A binder for this site on a HEAT repeat domain-containing protein from the Bacillus cereus group faces a mixed chemical problem. Aromatic and aliphatic side chains lie among hydroxyl groups and charges of both signs, so covering the greasy parts also means accommodating their polar neighbours. The design explored here was an 87-residue minibinder, altered by a script one variant at a time. All structures and binding effects described below were computed, not measured.

Target sequence: MEELKKRLVSTNIIERDKAIEEIIKSDLLSLRGELINIIEHGPTYAKVGAAKAFSQIATEEDIDTLKRILKMKSWHIRVEAIHGIYKVCGADSAEELTPLLKDKAYGVRVEVEKILNQLAQEKYPLK

Starting binder: SDLTPEERRERARYIGRGYARRMSAIFRRNGVSEADIRAFKRLYRRYVDGEASADEVFDFFDDMTEHSRFGKEASDIVLKLLFAPRN

The two are predicted to dock like this:
């Protein structure tokens, strides 16, 4: 546990990526608090990876945190929160994500468009 | 290692130039302006030399790509390269 926390903020990308993969694979919800701390207060180089890990282990109790992350300055971090909201809310994510079709970042608009198209296909399948 | 401080700096600069070239190609393919690419390379060299922080580099990268056709796939590749030279 303390070793994973240290690896999450390592300057070595390989160590960070392995820690993130371990958290996701094992659904390590006990690290939720540390991931939030890194996203909000950690070194900038570690924030995107922490947002990815947090988003992929997130549950319904995390929706307010995911909504805060959606408002962060970095579009790289906002994209990870978009995937988190989609994971947690499924079809209900359309309401939260639709305004982001107007996000100033191209990368955000593309990711939201992909998700909304996916949701539309699931709701109105063409036989 | 037996490298002098100057030799270590020279090696880091050589390695950093390689990473900067790779990232610049990705930036160019994804619509980042040549002026922004030049500014990024200047900042990145300062980062490799220890004169600029990782926060400064990430913030510049983030701002620079926000106004271009830069997507998640390209971002994931660059994020793996961005801080590698300082290992």
């Amino acid at each position: 546990m303390e070793e994973l926390k240290k690896r999450l903020v390592s300057t070595n990308i390989i160590e960070r990526d392995k820690a993130i993969e371990e958290i996701i694979k094992s659904d390590l919800l006990s690290l939720r608090g540390e991931l939030i701390n890194i996203i909000e207060h950690g070194p900038t180089y570690a924030k995107v990876g922490a947002a990815k890990a947090f988003s992929q282990i997130a549950t319904e109790e995390d929706i307010d945190t995911l909504k805060r992350i959606l408002k962060m300055k970095s579009w790289h971090i906002r994209v990870e929160a978009i995937h988190g909201i989609y994971k947690v809310c499924g079809a209900d994510s359309a309401e939260e994500l639709t305004p982001l079709l107007k996000d100033k970042a191209y990368g955000v608009r593309v990711e939201v468009e992909k998700i909304l198209n996916q949701l539309a296909q699931e709701k109105y399948p063409l036989k | 290692s037996d490298l002098t401080p100057e030799e270590r700096r020279e090696r880091a600069r050589y390695i950093g130039r390689g990473y900067a070239r790779r990232m610049s190609a990705i930036f160019r393919r994804n619509g980042v302006s040549e002026a922004d690419i030049r500014a990024f390379k200047r900042l990145y060299r300062r980062y490799v030399d220890g004169e600029a922080s990782a926060d400064e580099v990430f913030d510049f990268f983030d701002d620079m790509t926000e106004h271009s056709r830069f997507g998640k796939e390209a971002s994931d590749i660059v994020l793996k390269l961005l801080f590698a030279p300082r290992n």

In the starting model, the binder met the target through its third and fourth helices and the loop between them. Each variant was built from and compared with the baseline, meaning the best design up to that point.

The first variant changed the binder's Ala54 to Leu and ranked about level with the baseline. Both side chains, on the third helix, rested against the target's Tyr45, so the extra carbons found no new partner. Elsewhere, the binder's Phe70 lost touch with the target's Trp75. The starting design stayed in place.

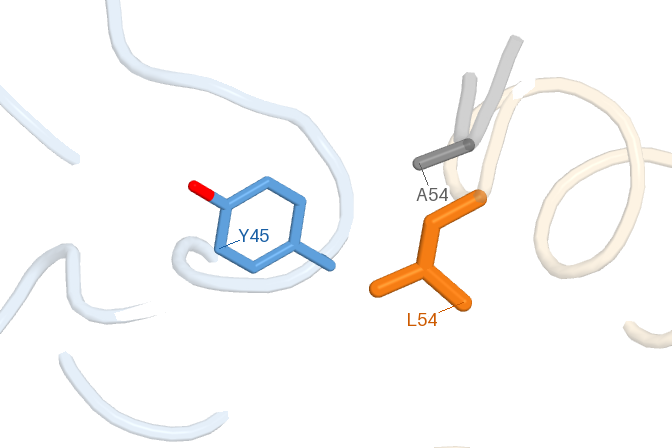
Ala54 to Leu beside the target's Tyr45, with the old side chain in gray, the new one in orange and target residues in blue. Each close-up shows one of several predicted models, with close polar atoms joined by dashes; some don't hold up in repeat predictions, and the text doesn't count them.

Substituting Leu79 to Met in the fourth helix left predicted affinity essentially unchanged. Leucine had only grazed the target's Ile13, Val48 and His76, while the more flexible methionine settled against Val48. That small patch of packing brought no clear advantage, and leucine stayed.

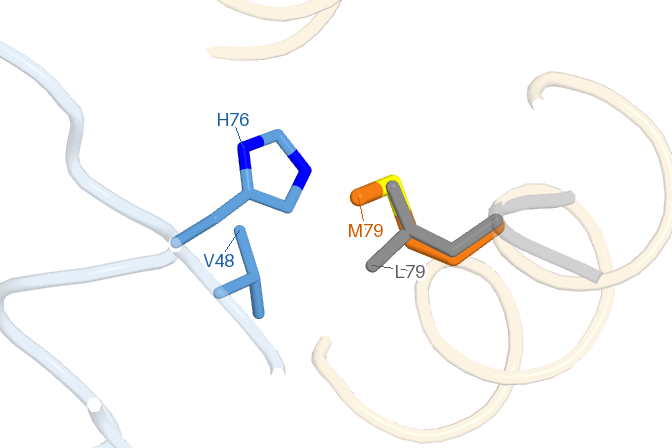
Leu79 to Met near the target's Val48 and His76.

Glu56 to Gln, in the third helix, made no real difference to the ranking. Neither residue held a steady contact with the target, which probably explains why removing the charge mattered so little. The substitution was not kept.

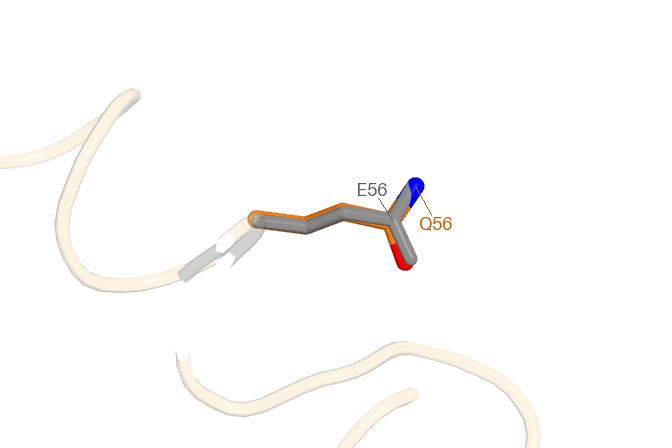
Glu56 to Gln, with no target residue near enough to be drawn.

With Phe83 changed to Ala, predicted affinity was lower. This fourth-helix ring had lain against the target's Tyr45, whereas alanine touched Ile13 instead. The binder's Phe58 picked up contact with Tyr45, and its Asp55 lost a hydrogen bond to the target's Thr44. A methyl group apparently could not replace the broad surface of the ring, so phenylalanine remained.

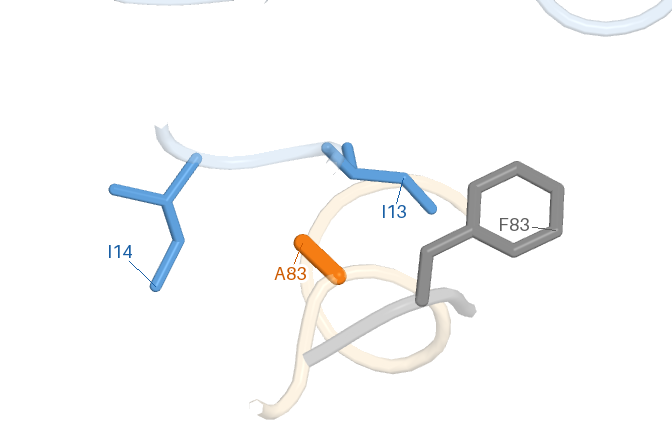
Phe83 to Ala near the target's Ile13 and Ile14, with the old binder laid onto the new pose.

Phe58 to Lys ranked far lower. From the third helix, phenylalanine had packed against the target's Thr44, Val48 and Ser74. With lysine, the complex could no longer be modelled with confidence, so its contacts could not be read. Putting a charge where an uncharged ring had been nestled was a plausible cause, and the variant was discarded.

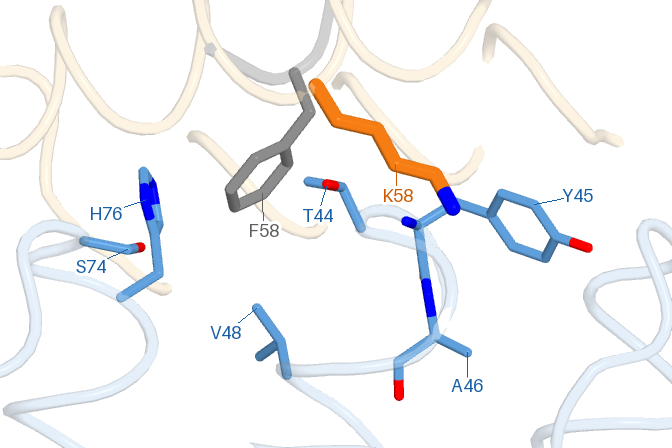
Ser68 aside, Phe58 to Lys is shown on the earlier design's pose, among the target's Thr44, Tyr45, Val48, Ser74 and His76.

In the connecting loop, Ser68 to Leu ranked much the same as the baseline. Serine and leucine alike only brushed the target's Tyr106, so the added hydrophobic surface had little to cover. The binder's Phe70 left the target's Trp75, and its Asp76 no longer sat near the like-charged Glu80 of the target. Serine was retained.

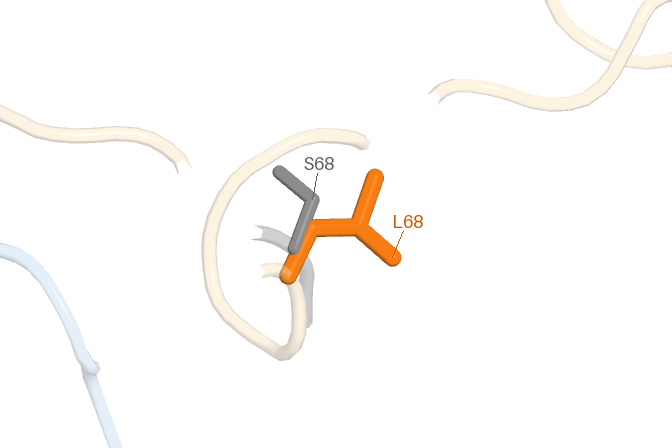
Ser68 to Leu, with no target residue within drawing range.

Changing Phe83 to Tyr had little effect on predicted affinity and was not adopted. Tyrosine preserved the packing on the target's Tyr45, and the binder's Asp76 again moved clear of the target's Glu80. The hydrogen bond from the binder's Asp55 to the target's Thr44 disappeared, just as it had with alanine. That comparison suggested that alanine had suffered from losing the ring more than from losing this bond.

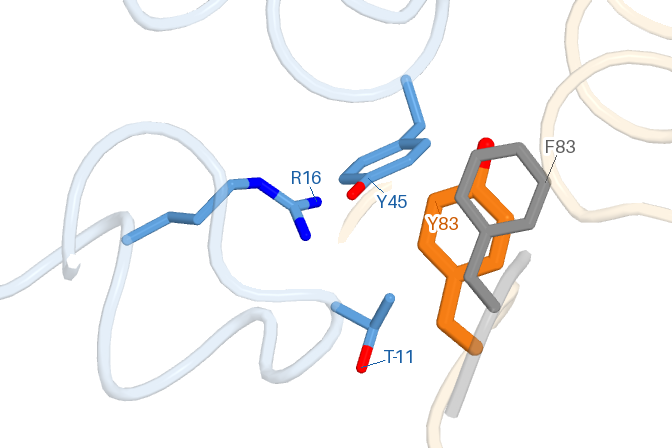
Phe83 to Tyr alongside the target's Thr11, Arg16 and Tyr45.

The variant carrying Phe58 to Gly ranked lower. Glycine offered nothing to the target's Thr44, Val48 and Ser74, and nearby interactions suffered too. The binder's Asp55 stopped packing on Thr44, and its Asp62 lost a hydrogen bond to the backbone of the target's Trp75. A new contact between the binder's Lys80 and the target's Ile13 did not compensate. Glycine can also weaken a helix, but together with the lysine result, this pointed to a need for hydrophobic bulk. Phe58 stayed.

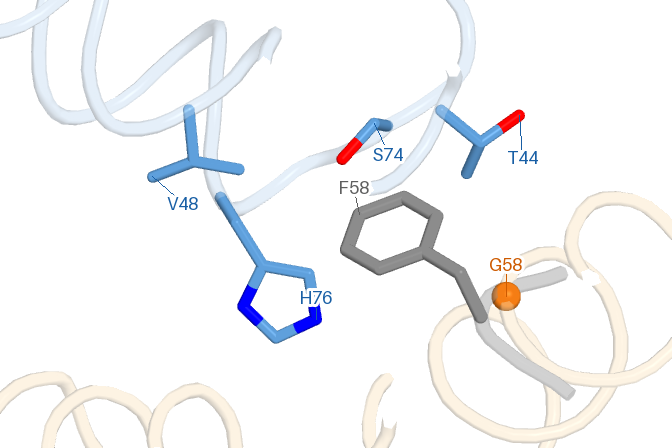
Phe58 to Gly facing the target's Thr44, Val48, Ser74 and His76.

One variant combined Asp59 to Glu, Ser68 to Ala and Arg69 to Pro, and its predicted affinity was higher. On the third helix, aspartate had hardly reached the target's Thr44, while glutamate, one carbon longer, packed against it and formed a hydrogen bond. In the loop, alanine skimmed the target's Tyr106 as serine had, and proline took over arginine's packing on that ring. The longer reach may have helped, as may a stiffer loop, but no substitution was isolated. All three entered the new baseline.

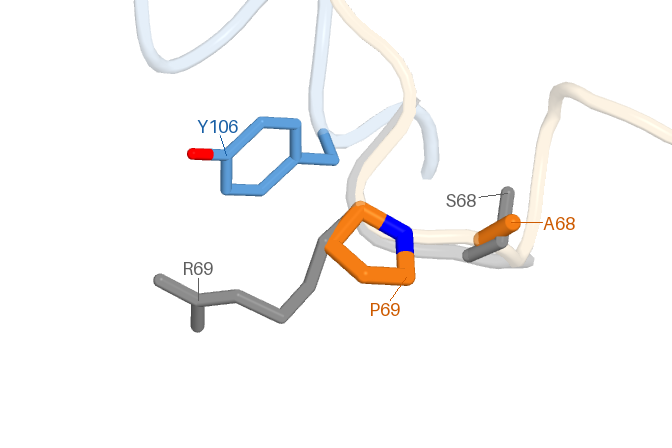
Arg69 to Pro and Ser68 to Ala next to the target's Tyr106.

Glu66 to Arg lowered the predicted affinity. This third-helix glutamate had packed on the target's Trp75, Lys104 and Ala105 and formed salt bridges with Arg78 and Lys104. Arginine kept the packing and gained a backbone-to-backbone hydrogen bond with the target's Tyr106, but the bridges were gone, as was one between the binder's Asp63 and the target's Lys73. A long, positive side chain seemed a poor match for these basic surroundings, and it was dropped.

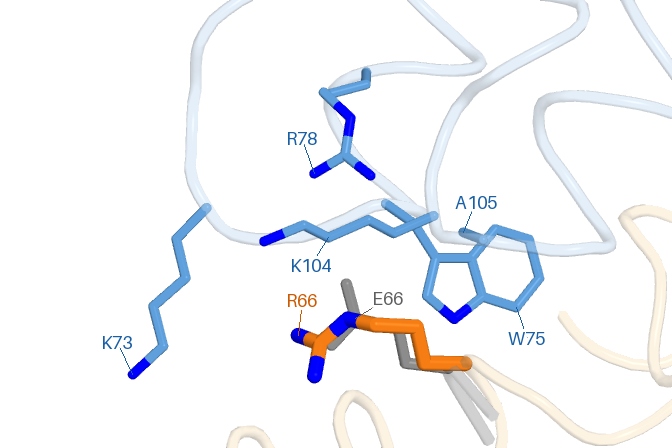
Glu66 to Arg among the target's Lys73, Trp75, Arg78, Lys104 and Ala105.

Lys72 to Ser, in the fourth helix, also ranked lower. Lysine had done two jobs, packing along the target's Val79, His83 and Glu111 while pairing its charge with Glu80. Serine managed only a hydrogen bond to Glu111. The binder's neighbouring Glu73 also lost its salt bridge to the target's Lys114, though it escaped the like charge of Glu111. Both length and charge probably counted here, and lysine was kept.

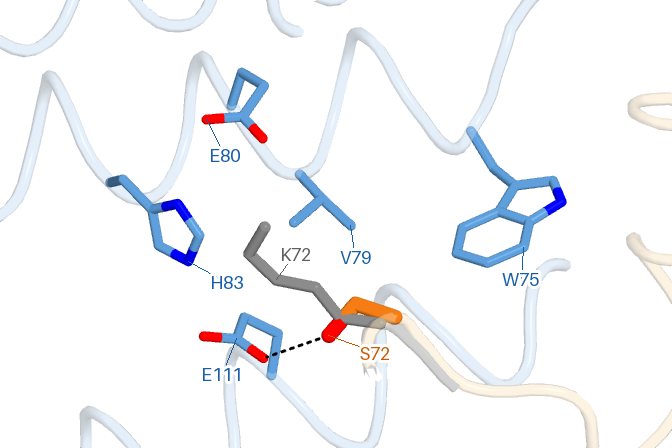
Lys72 to Ser opposite the target's Trp75, Val79, Glu80, His83 and Glu111.

When Asp62 was changed to Lys, predicted affinity was far lower. From the third helix, aspartate had fitted against the target's Ser74 and His76, hydrogen bonding to both and to the backbone of Trp75. The lysine variant yielded no reliable bound arrangement. A short carboxylate can accept hydrogen bonds from several directions, which lysine's amine cannot do, and this likely contributed to the fall. The baseline stood.

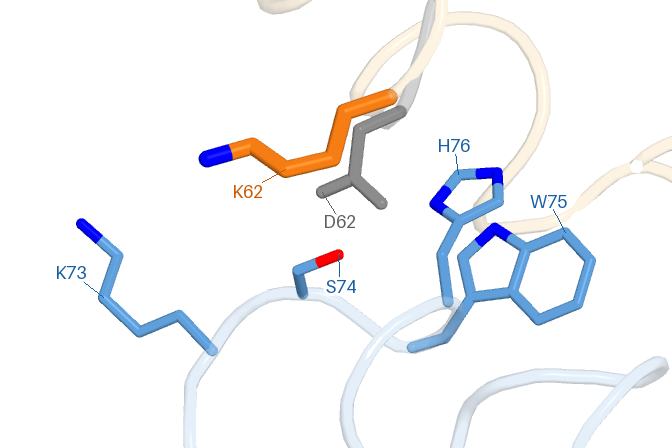
Asp62 to Lys by the target's Lys73, Ser74, Trp75 and His76.

Leu79 to Met, tried again on the updated baseline, ranked about evenly with it. Methionine now packed against the target's Val48 and His76, where leucine had only lightly touched Ile13 and Val48. Once more, added contact did not translate into a higher rank, and leucine stayed.

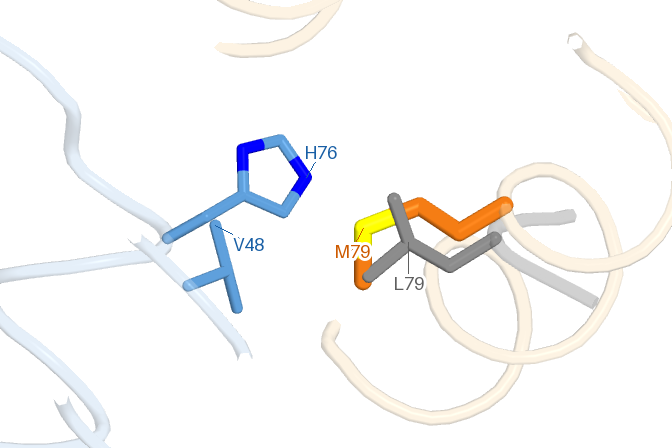
Leu79 to Met on the updated baseline, with the target's Val48 and His76.

Ala54 to Leu, Glu66 to Gln and Pro69 to Gln together left predicted affinity about where it was. Leu54 touched the target's Thr11 as well as Tyr45, and Gln69 kept the contact with Tyr106. Gln66 preserved glutamate's packing but not its salt bridges. The binder's Asp63 also lost its bridge to the target's Lys73, while its Phe83 reached the target's Arg16. Gains may have masked losses, but in this combination neither the charge at 66 nor the proline was indispensable. None of the three was carried forward.

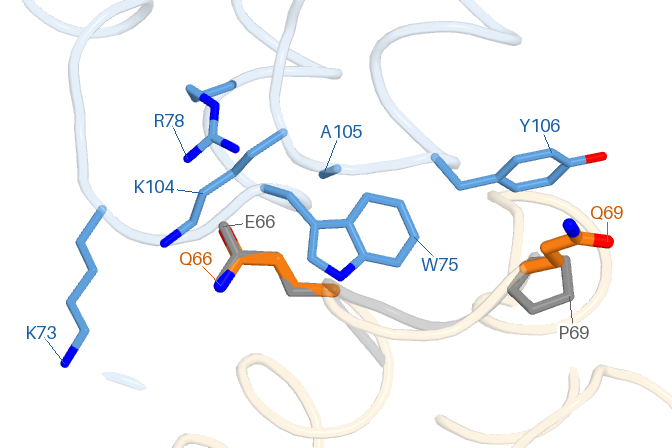
Glu66 to Gln and Pro69 to Gln near the target's Trp75, Arg78, Lys104, Ala105 and Tyr106.

Ala54 to Val ranked lower and was set aside. Valine packed on the target's Tyr45 just as alanine did, so the contacts did not explain the result. Since the larger leucine had been tolerated, valine's branching next to the backbone, which suits helices poorly, was a likelier cause than size.

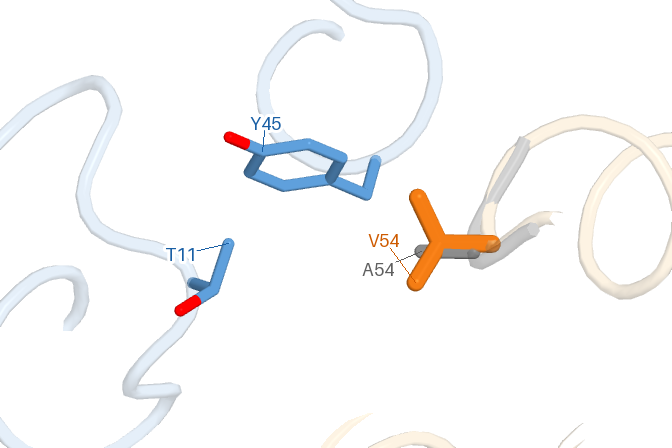
Ala54 to Val close to the target's Thr11 and Tyr45.

Predicted affinity was lower with Glu66 changed to Tyr. The ring still packed on the target's Trp75, Lys104 and Ala105, but could not form the salt bridges to Arg78 and Lys104. Glutamine had given those up too, in a combination that held its rank, so lost charge may not have been the whole story. The position seemed to prefer glutamate's size and shape to the larger tyrosine or arginine, and glutamate remained.

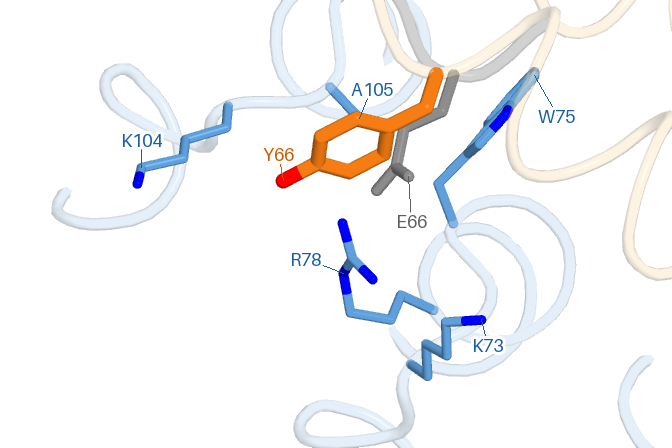
Glu66 to Tyr amid the target's Lys73, Trp75, Arg78, Lys104 and Ala105.

A variant with Ala54 to Phe, Asp62 to Tyr and Asp63 to Gln, all in the third helix, ranked far lower. Phe54 still met the target's Tyr45. Tyr62 lay against the target's Lys73 and Ser74 with none of aspartate's hydrogen bonds, and Gln63 gave up the salt bridge to Lys73. The binder's Thr65 stopped packing on the target's Trp75, while its Phe83 gained contact with the target's Arg16. The earlier lysine result made position 62 the leading suspect, although the three effects could not be separated. All were discarded.

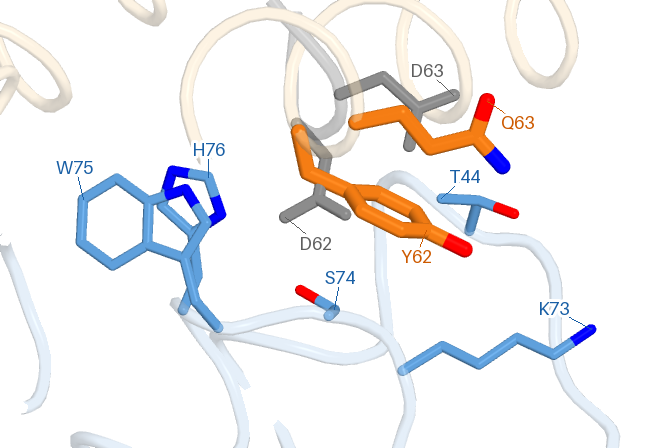
Asp62 to Tyr and Asp63 to Gln near the target's Thr44, Lys73, Ser74, Trp75 and His76.

Ala84 to Leu ranked higher. In the loop after the fourth helix, alanine had made no lasting contact, whereas leucine packed against the target's Ile13 and Ile14. The binder's adjacent Pro85 also came to rest on the target's Asn12. Leucine probably helped by covering hydrophobic surface that alanine could not reach, and this variant became the baseline.

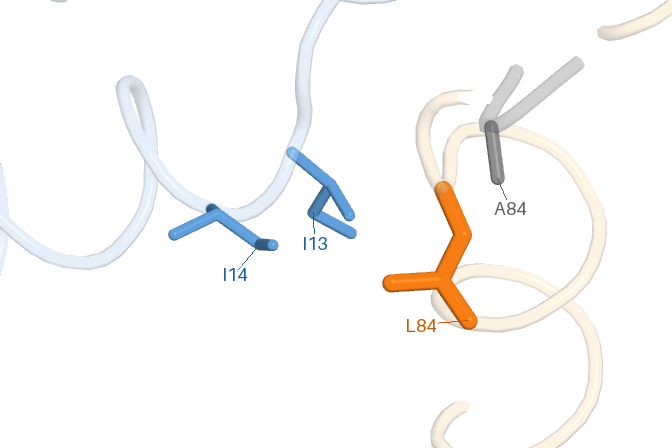
Ala84 to Leu against the target's Ile13 and Ile14.

That design was the best overall, carrying Asp59 to Glu, Ser68 to Ala, Arg69 to Pro and Ala84 to Leu. It ranked far higher than the starting binder, with a confidently predicted interface.

Final binder: SDLTPEERRERARYIGRGYARRMSAIFRRNGVSEADIRAFKRLYRRYVDGEASADEVFEFFDDMTEHAPFGKEASDIVLKLLFLPRN

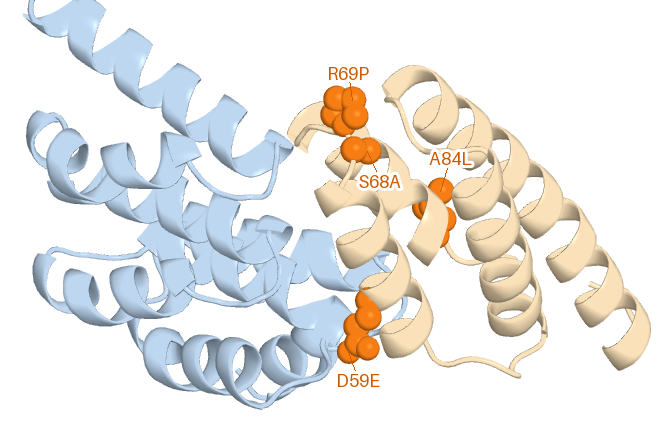
The whole final complex, with the target in pale blue, the binder in pale orange and side chains that differ from the start as orange spheres.

The predictions favor a binder with a short hydrogen-bond acceptor, Asp62, facing the target's Ser74, Trp75 backbone and His76. They favor hydrophobic packing beside it: Phe58 against the target's Thr44, Tyr45 and Val48, an aromatic ring at binder position 83 against Tyr45, and Leu84 over the target's Ile13 and Ile14. Toward the other end of the site, they favor a long, positive Lys72 reaching the target's Glu80, and Glu66, or possibly glutamine, beside the target's Arg78 and Lys104. The binder's Glu59, Ala68 and Pro69 are supported only as a group.

The computed results argue against lysine at binder position 58 or 62, against shrinking the side chains at 58, 72 or 83, and against arginine or tyrosine at 66 and valine at 54. Larger side chains at 68 and 79 offered no predicted benefit, whereas extending position 84 onto the target's neighbouring isoleucines did.